Glu27 and Glu28 sit side by side on a helix of the target, and Glu28 is the landmark of this site: in the starting model, three neighboring binder residues all hydrogen-bond to it. The target is an MmcQ/YjbR family DNA-binding protein from Actinomycetes, possibly one domain of it.

Target sequence: MRFRVGRLVYAAFYQDDTIMGFGFPREERAALVASEPEKFLMPRPSDMRYRWVCVRLDALDVEELRELLVDAWRMCVPKKVAAAYEG

The binder is a nanobody, a single antibody domain that grips mainly through three loops, CDR1, CDR2 and CDR3. Its residues are numbered sequentially along the chain shown, not by an antibody scheme.

Starting binder sequence: QVQLQESGGGLVQAGGSLRLSCAASERRFSRHAMGWFRQGPGKEREFAAAITAFVGNTYYADSVKGRFTISRDNDKNTVYLQMNSLKPDDTAVYYCAALTPSLDDDGDLFGLVRYWGQGTQVTVSS

The predicted pose of the binder on its target:
């Protein structure tokens, strides 16, 4: 399953919905993973070229899942649209 | 939810210095890029400075570049703005902001803000 804005994928689910990939800056992702290695994962090799990082869904509550998805979505939309949508 | 509390504002003579602090209440602060915005009398709120979450890349408005320095201490969940060589035109309410992790520059960092602080007044006298 993939979450999209137009042709841009901002989140996807892997391994029978146990791992979620989401949009995240390439230069920041290694440090994110290092900060919580039981929770965040580097992408699979074929995805390393994208602005992408992964998380174990069982390590998230609903609030944090929502924040990650919103941040990933905001990377894909014009800022005017994002500001209006979040209210 | 991130709650942001600014401190360090006040009255200072032109040419002086101030350091603003912004404490975040939320442990997820370390994932957010952080920024400072300001609103002068009769003006719209404008970007001043930003810093990325982990790498620590910094960005400045032209009007403050070379005079202001943004920094962060993730162990203390705190962001700082060191303001040197202050001018009367720097008089403003200064707002701390938590931004999205990506600071892709399309000319409007205002749209990246997720959470705003309450603001602290800085007044620079002639």
């Amino acid at each position: 399953m993939r979450f999209r804005v137009g042709r841009l994928v901002y989140a996807a689910f892997y391994q029978d919905d146990t791992i979620m990939g989401f949009g995240f800056p390439r230069e920041e992702r290694a440090a994110l993973v290092a900060s919580e290695p039981e929770k965040f994962l580097m992408p699979r090799p074929s995805d390393m070229r994208y602005r992408w990082v992964c998380v174990r869904l069982d390590a998230l509550d609903v609030e944090e899942l929502r924040e990650l998805l919103v941040d990933a979505w905001r990377m894909c939309v014009p800022k005017k649209v994002a500001a209006a949508y979040e209210g | 939810q991130v709650q942001l509390q600014e401190s360090g504002g006040g009255l200072v003579q032109a040419g002086g210095s101030l350091r603003l602090s912004c404490a975040a209440s939320e442990r997820r602060f370390s994932r957010h890029a952080m920024g400072w915005f300001r609103q002068g009398p009769g003006k719209e709120r404008e970007f001043a400075a930003a810093i990325t979450a982990f790498v620590g890349n910094t960005y400045y408005a032209d009007s403050v570049k070379g005079r202001f320095t943004i920094s962060r201490d993730n162990d203390k969940n705190t962001v700082y703005l060191q303001m040197n060589s202050l001018k009367p035109d720097d008089t403003a309410v200064y707002y701390c902001a938590a931004l999205t992790p990506s600071l892709d520059d399309d000319g409007d960092l205002f749209g990246l803000v997720r959470y705003w602080g309450q603001g602290t007044q800085v007044t620079v006298s002639s």

Every structure and binding effect described here was computed; none was measured at the bench.

In the starting model, Arg28 and Arg31 of CDR1 faced the target's acidic Glu36, Glu63, Glu64 and Glu67. CDR2 lay against Glu28, Ala31 and Leu32, with Phe54 on the nonpolar patch. The long CDR3 reached Pro25, Arg51, Asp71, Arg74 and Met75. Each trial below altered the current lead, the best-ranked design up to that point.

### Trial 1: Phe54 to Asn, Pro101 to Val, Ser102 to Val

These three mutations, one in CDR2 and two in CDR3, were made together, and predicted binding came out far weaker. The current lead stayed as it was. Phe54 had packed on Glu28, Ala31 and Leu32, Pro101 on Phe24, Pro25 and Asp71, and Ser102 on Met75. The variant's modelled pose was too uncertain to read new contacts from. Polar Asn54 may have suited the nonpolar patch poorly, but the trial cannot separate the three mutations.

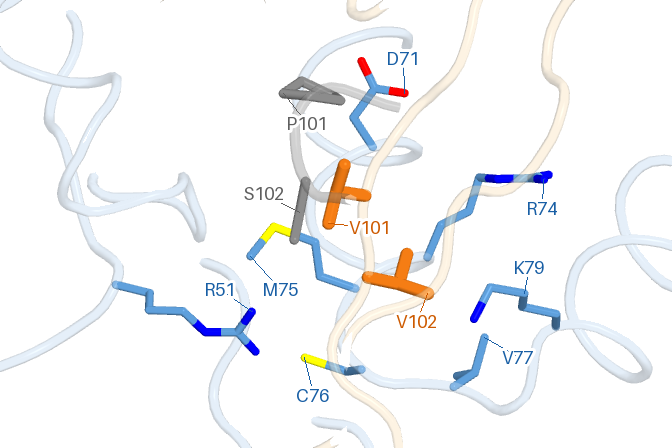
Pro101 to Val and Ser102 to Val, with the old side chains gray, the new ones orange and target residues including Asp71, Arg74 and Met75 blue; the variant is laid onto the earlier design's pose. In every panel, a dashed line is a polar contact in that particular model; the text counts only contacts that most of the models share.

### Trial 2: Val55 to Glu

This single CDR2 mutation gave weaker predicted binding, so it was not kept. Val55 had packed on the target's Glu28 and hydrogen-bonded to it through its backbone. No reliable pose emerged for Glu55. The likely problem is charge: the mutation places a negative side chain next to a negative target residue.

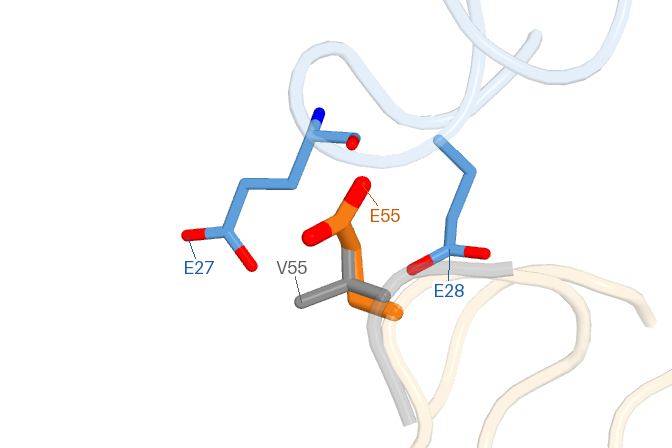
Val55 to Glu, shown beside target residues Glu27 and Glu28.

### Trial 3: Arg31 to Thr, Thr100 to Ser, Ser102 to Tyr

With one mutation in CDR1 and two in CDR3, predicted binding was about the same, and the lead did not change. Arg31 had formed salt bridges with Glu36 and Glu64; uncharged Thr31 could not, and made only slight contact with Phe24 and Leu32. Ser100 also touched little. Tyr102, however, packed on Pro25, Arg51 and Met75 and hydrogen-bonded to Arg51. Gains at 102 may have offset losses at 31, though the trial did not test either alone.

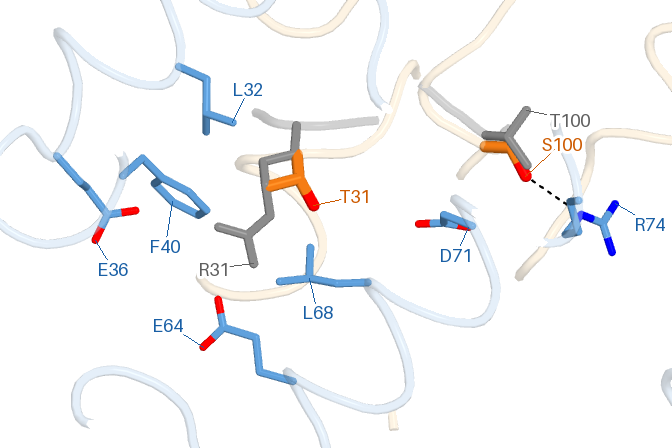
Arg31 to Thr and Thr100 to Ser, with target residues including Glu36, Glu64, Asp71 and Arg74.

### Trial 4: Thr100 to Tyr

Changed alone, this CDR3 position gave stronger predicted binding, and Tyr100 was carried forward in a new current lead. Thr100 had packed on the target's Arg74. Tyr100 did so too, and added a hydrogen bond to Glu86. A larger, aromatic side chain with a polar end plausibly suits this spot. The whole pose also shifted: Thr52 gained a hydrogen bond to Glu28 and Pro101 packed on Met75, while Arg31 lost its packing on Leu32.

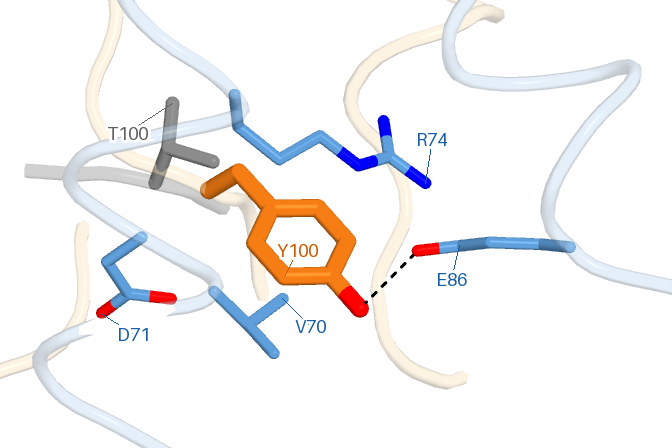
Thr100 to Tyr, with target residues Val70, Asp71, Arg74 and Glu86.

### Trial 5: Arg28 to Asn, Val55 to Tyr, Pro101 to Tyr

This set, with one mutation in each CDR, had weaker predicted binding and was dropped. Arg28 had held a salt bridge with Glu67; neutral Asn28 lost it, which may have contributed. Tyr55 kept the backbone hydrogen bond to Glu28 and spread its packing over Glu27 and Ala31. Tyr101 hydrogen-bonded to Glu28 but no longer packed on Asp71 or Met75. The pose shifted again, and Tyr100 lost its hydrogen bond to Glu86. Blame cannot be assigned to any one mutation.

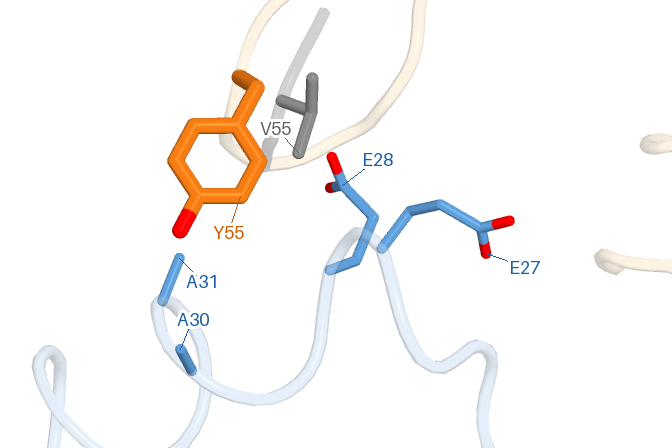
Val55 to Tyr, with target residues Glu27, Glu28, Ala30 and Ala31.

### Trial 6: Phe54 to Leu

This single CDR2 mutation gave stronger predicted binding, and Leu54 joined Tyr100 in the new current lead. Phe54 had packed on Phe24, Glu28, Ala31 and Leu32. Leu54 packed only on Ala31 and Leu32, and kept the backbone hydrogen bond to Glu28. Fewer contacts do not explain a gain. Perhaps a smaller nonpolar side chain simply fits this patch better.

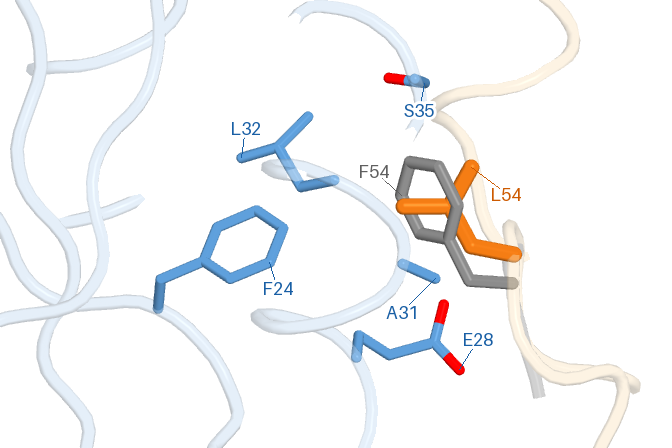
Phe54 to Leu, with target residues Phe24, Glu28, Ala31, Leu32 and Ser35.

### Trial 7: Asp106 to Glu

Lengthening this acidic CDR3 side chain left predicted binding essentially unchanged, and the lead stood. Neither Asp106 nor Glu106 made a lasting contact with the target, and the charge was the same, so a small effect is unsurprising. Elsewhere, Arg28 gained a salt bridge with Glu64 and Asp105 one with Arg51, while Pro101 lost its packing on Asp71.

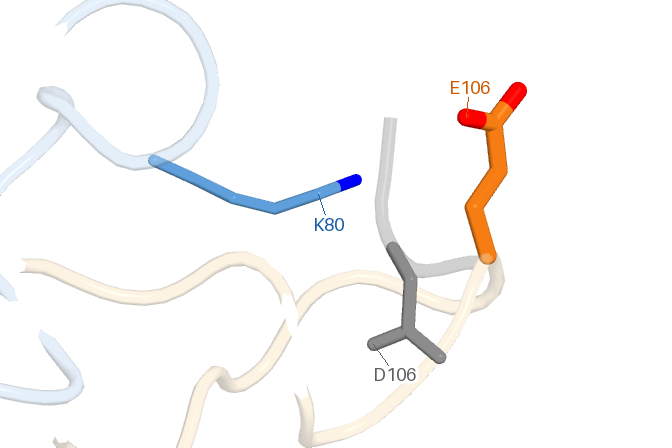
Asp106 to Glu near target residue Lys80, with the old binder laid onto the new pose.

### Trial 8: Arg31 to Thr, Ser102 to His, Gly111 to Thr

Predicted binding was far weaker with this trio, one mutation in CDR1 and two in CDR3, and none was kept. In the lead, Arg31 bridged to Glu36 and Glu64 and packed on Phe40, Ser102 made only light contact, and Gly111 hydrogen-bonded to Arg74 through its backbone. The variant's model was not dependable enough to show what replaced them. Losing Arg31's charge may have hurt, but the same mutation sat in the roughly neutral set of trial 3, so the cause stays open.

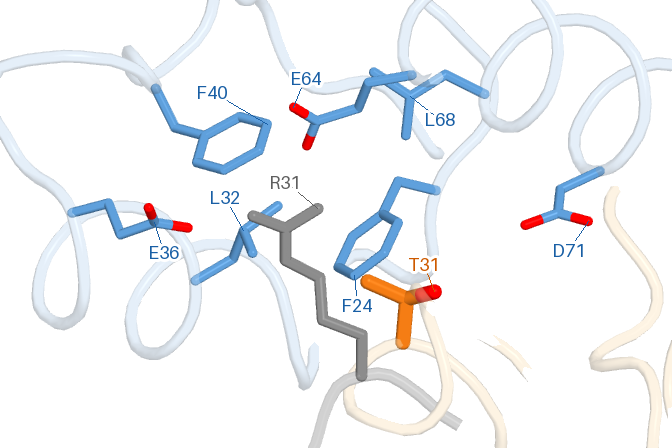
Arg31 to Thr, with target residues including Leu32, Glu36, Phe40 and Glu64.

### Trial 9: Val55 to Ile

Adding a single carbon to this CDR2 side chain gave weaker predicted binding, and Val55 was retained. Ile55 preserved both the packing on Glu28 and the backbone hydrogen bond to it, and added packing on Glu27. Leu54 also packed on Glu28. By contacts alone this looks like an improvement, so they do not account for the result.

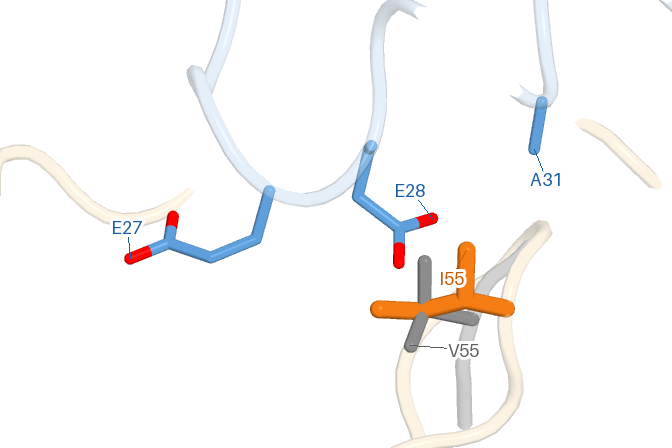
Val55 to Ile, with target residues Glu27, Glu28 and Ala31.

### Trial 10: Gly111 to Leu

This lone CDR3 mutation made predicted binding far weaker, and Gly111 stayed. Its backbone had hydrogen-bonded to the target's Arg74. With Leu111, the model settled on no trustworthy arrangement. Glycine has no side chain, so there may be no room here for a bulky one.

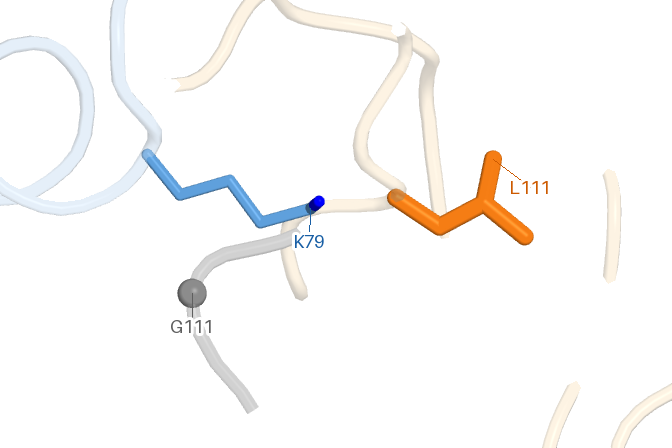
Gly111 to Leu near target residue Lys79, with the variant laid onto the earlier design's pose.

### Trial 11: Thr52 to Asp

Here one CDR2 residue changed, predicted binding became far weaker, and the lead was unaltered. Thr52 had hydrogen-bonded to Glu28. The model gave no clear position for Asp52, but a negative side chain facing a negative target residue would be expected to repel it.

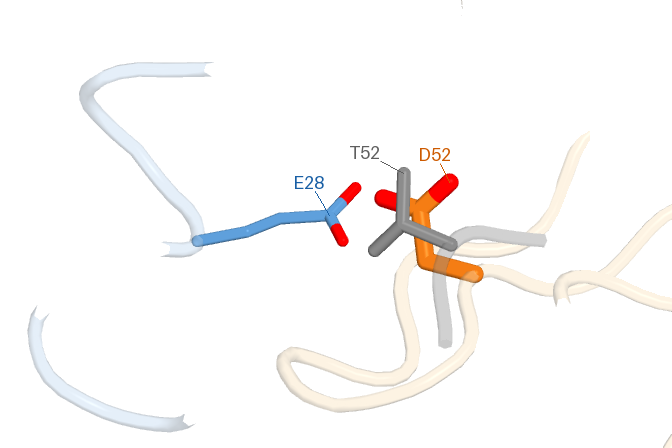
Thr52 to Asp, with target residue Glu28.

### Trial 12: Arg28 to Gly

Removing this CDR1 side chain gave weaker predicted binding, and Arg28 was kept. It had packed on Glu64 and formed a salt bridge with Glu67; Gly28 made no stable contact. Arg31 partly filled in, bridging to Glu67 and packing on Leu32 and Leu68, but it gave up its salt bridge with Glu36. Arg27 lost one with Glu63. The loss of positive charge facing an acidic surface is the likeliest reason.

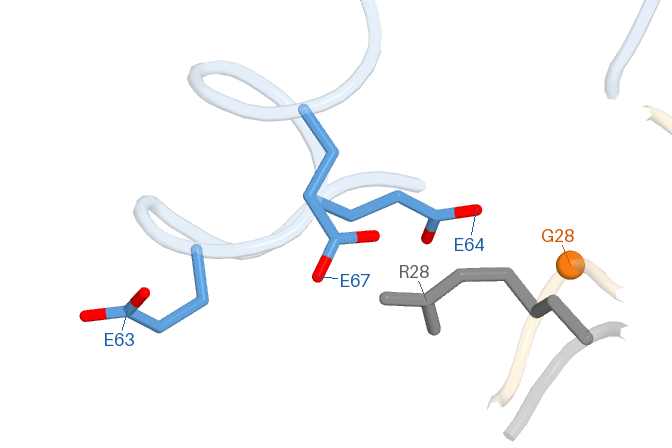
Arg28 to Gly, with target residues Glu63, Glu64 and Glu67.

### Trial 13: Leu54 to Arg

This single CDR2 mutation left predicted binding far weaker, so Leu54 remained. Arg54 kept the backbone hydrogen bond to Glu28 and the packing on Ala31 and Leu32, and even gained packing and a hydrogen bond with Ser35. The added contacts did not help. A charged side chain is probably costly against a nonpolar patch.

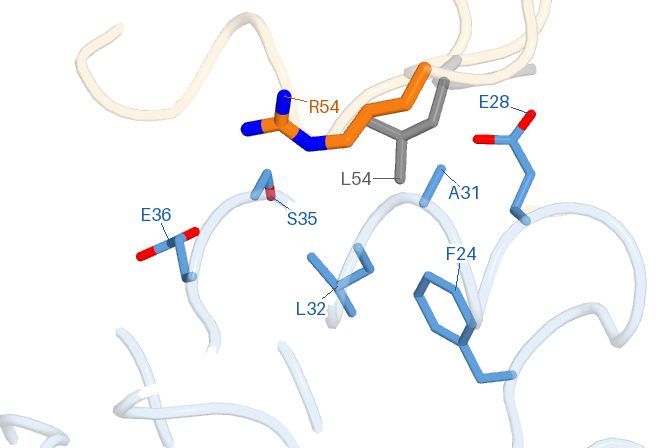
Leu54 to Arg, with target residues including Glu28, Ala31, Leu32 and Ser35.

### Trial 14: Arg31 to Thr, His32 to Lys, Val55 to Ile

Two CDR1 mutations and one in CDR2 together gave far weaker predicted binding, and the lead held. Thr31 lost the salt bridges with Glu36 and Glu64. Lys32 gained one with Glu67, which His32 had only brushed. Ile55 made the same contacts as in trial 9, where it was weaker on its own. The lost Arg31 charge may have added to that, but the shares cannot be divided.

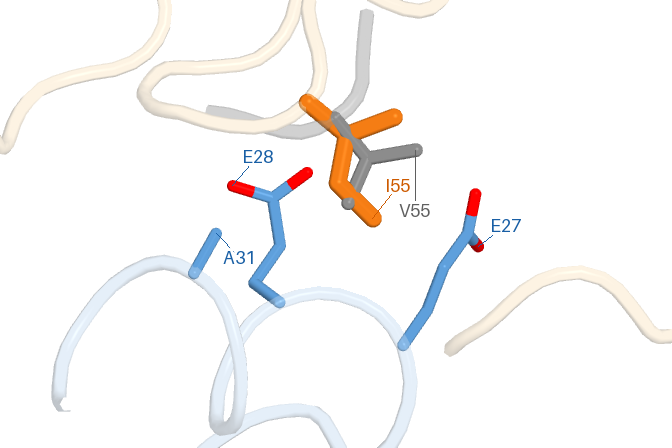
Val55 to Ile as part of the triple mutant, with target residues Glu27, Glu28 and Ala31.

### Trial 15: Tyr100 to Ser

Shrinking this CDR3 side chain gave weaker predicted binding, and Tyr100 was kept. Tyr100 had packed on Arg74; Ser100 hydrogen-bonded to it instead. Arg114 gained a salt bridge with Glu86, but Pro101 and Leu103 lost their packing on Met75. The smaller side chain probably gave up useful packing surface.

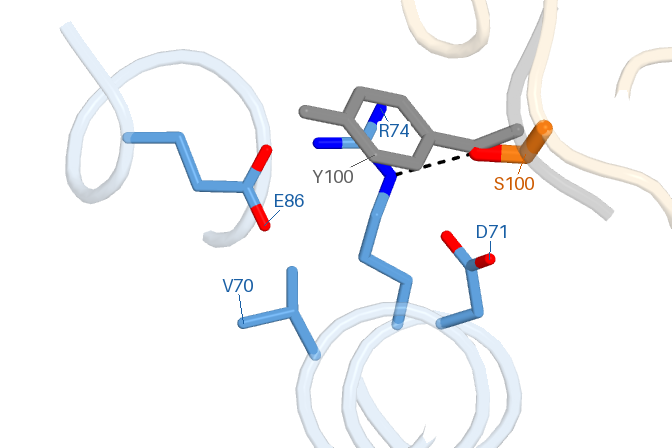
Tyr100 to Ser, with target residues Val70, Asp71, Arg74 and Glu86.

### Trial 16: His32 to Lys, Ala53 to Pro, Phe110 to Leu

Combining one mutation from each CDR gave stronger predicted binding, and all three were carried into a new current lead. Lys32 formed a salt bridge with the target's Glu67, a sensible pairing of opposite charges. Pro53 packed on Glu28, replacing the backbone hydrogen bond Ala53 had made. Neither Phe110 nor Leu110 held a steady contact. Leu103 lost several contacts, and the benefit cannot be credited to any one mutation.

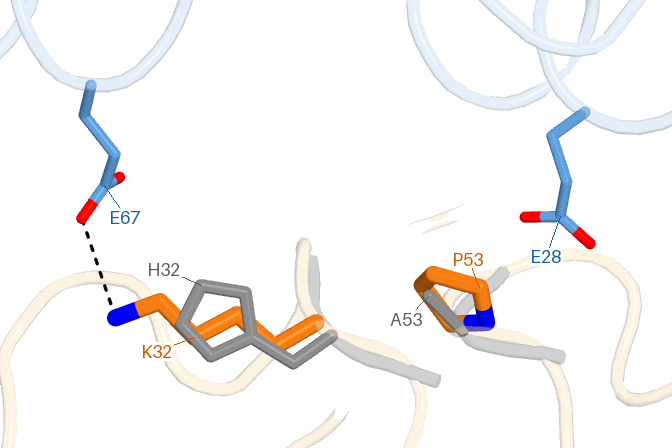
His32 to Lys and Ala53 to Pro, with target residues Glu28 and Glu67.

### The final design

The lead from trial 16 was the best overall, with predicted binding far stronger than the start's and a modelled interface of moderate confidence. It carried Lys32, Pro53, Leu54, Tyr100 and Leu110.

Final binder sequence: QVQLQESGGGLVQAGGSLRLSCAASERRFSRKAMGWFRQGPGKEREFAAAITPLVGNTYYADSVKGRFTISRDNDKNTVYLQMNSLKPDDTAVYYCAALYPSLDDDGDLLGLVRYWGQGTQVTVSS

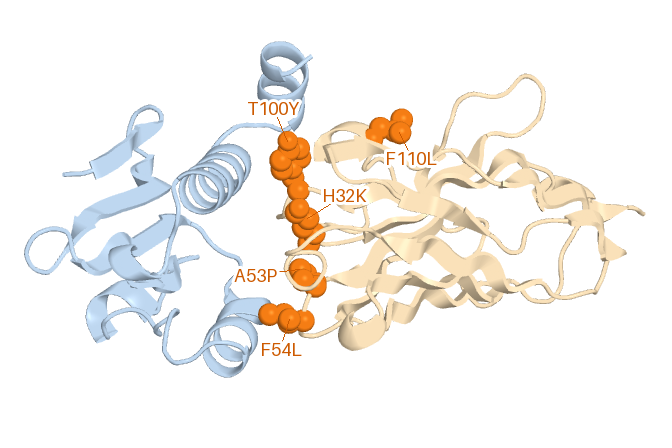
The whole final complex, with the target pale blue, the binder pale orange and the side chains that differ from the start as orange spheres.

### What this target wants from a binder

Against the acidic surface of Glu63, Glu64 and Glu67, the predictions favor positive charge in CDR1. Arg28 has the clearest support, since glycine there was weaker on its own. Arg31 is less certain, because threonine was only tried in company, with mixed results. Lys32 appeared in both a stronger and a far weaker set, so its own value is unknown.

Around Glu28, they favor a snug, uncharged CDR2. Thr52 should not become acidic. Position 54 wants a medium-sized nonpolar side chain: leucine beat phenylalanine, and arginine did badly. Val55 is best left alone, as both glutamate and isoleucine were weaker. Pro53 is promising but untested alone.

In CDR3, they favor a large aromatic at position 100, beside Arg74, where tyrosine outdid both threonine and serine. Gly111 should stay small; leucine alone was far weaker. Positions 101 and 102 changed only within sets, so their preferences remain open, while 106 tolerated a swap between acids.

Above all, the predictions warn against placing negative charge near Glu28, and against counting contacts as a guide: isoleucine at 55 and arginine at 54 both added contacts and still ranked lower.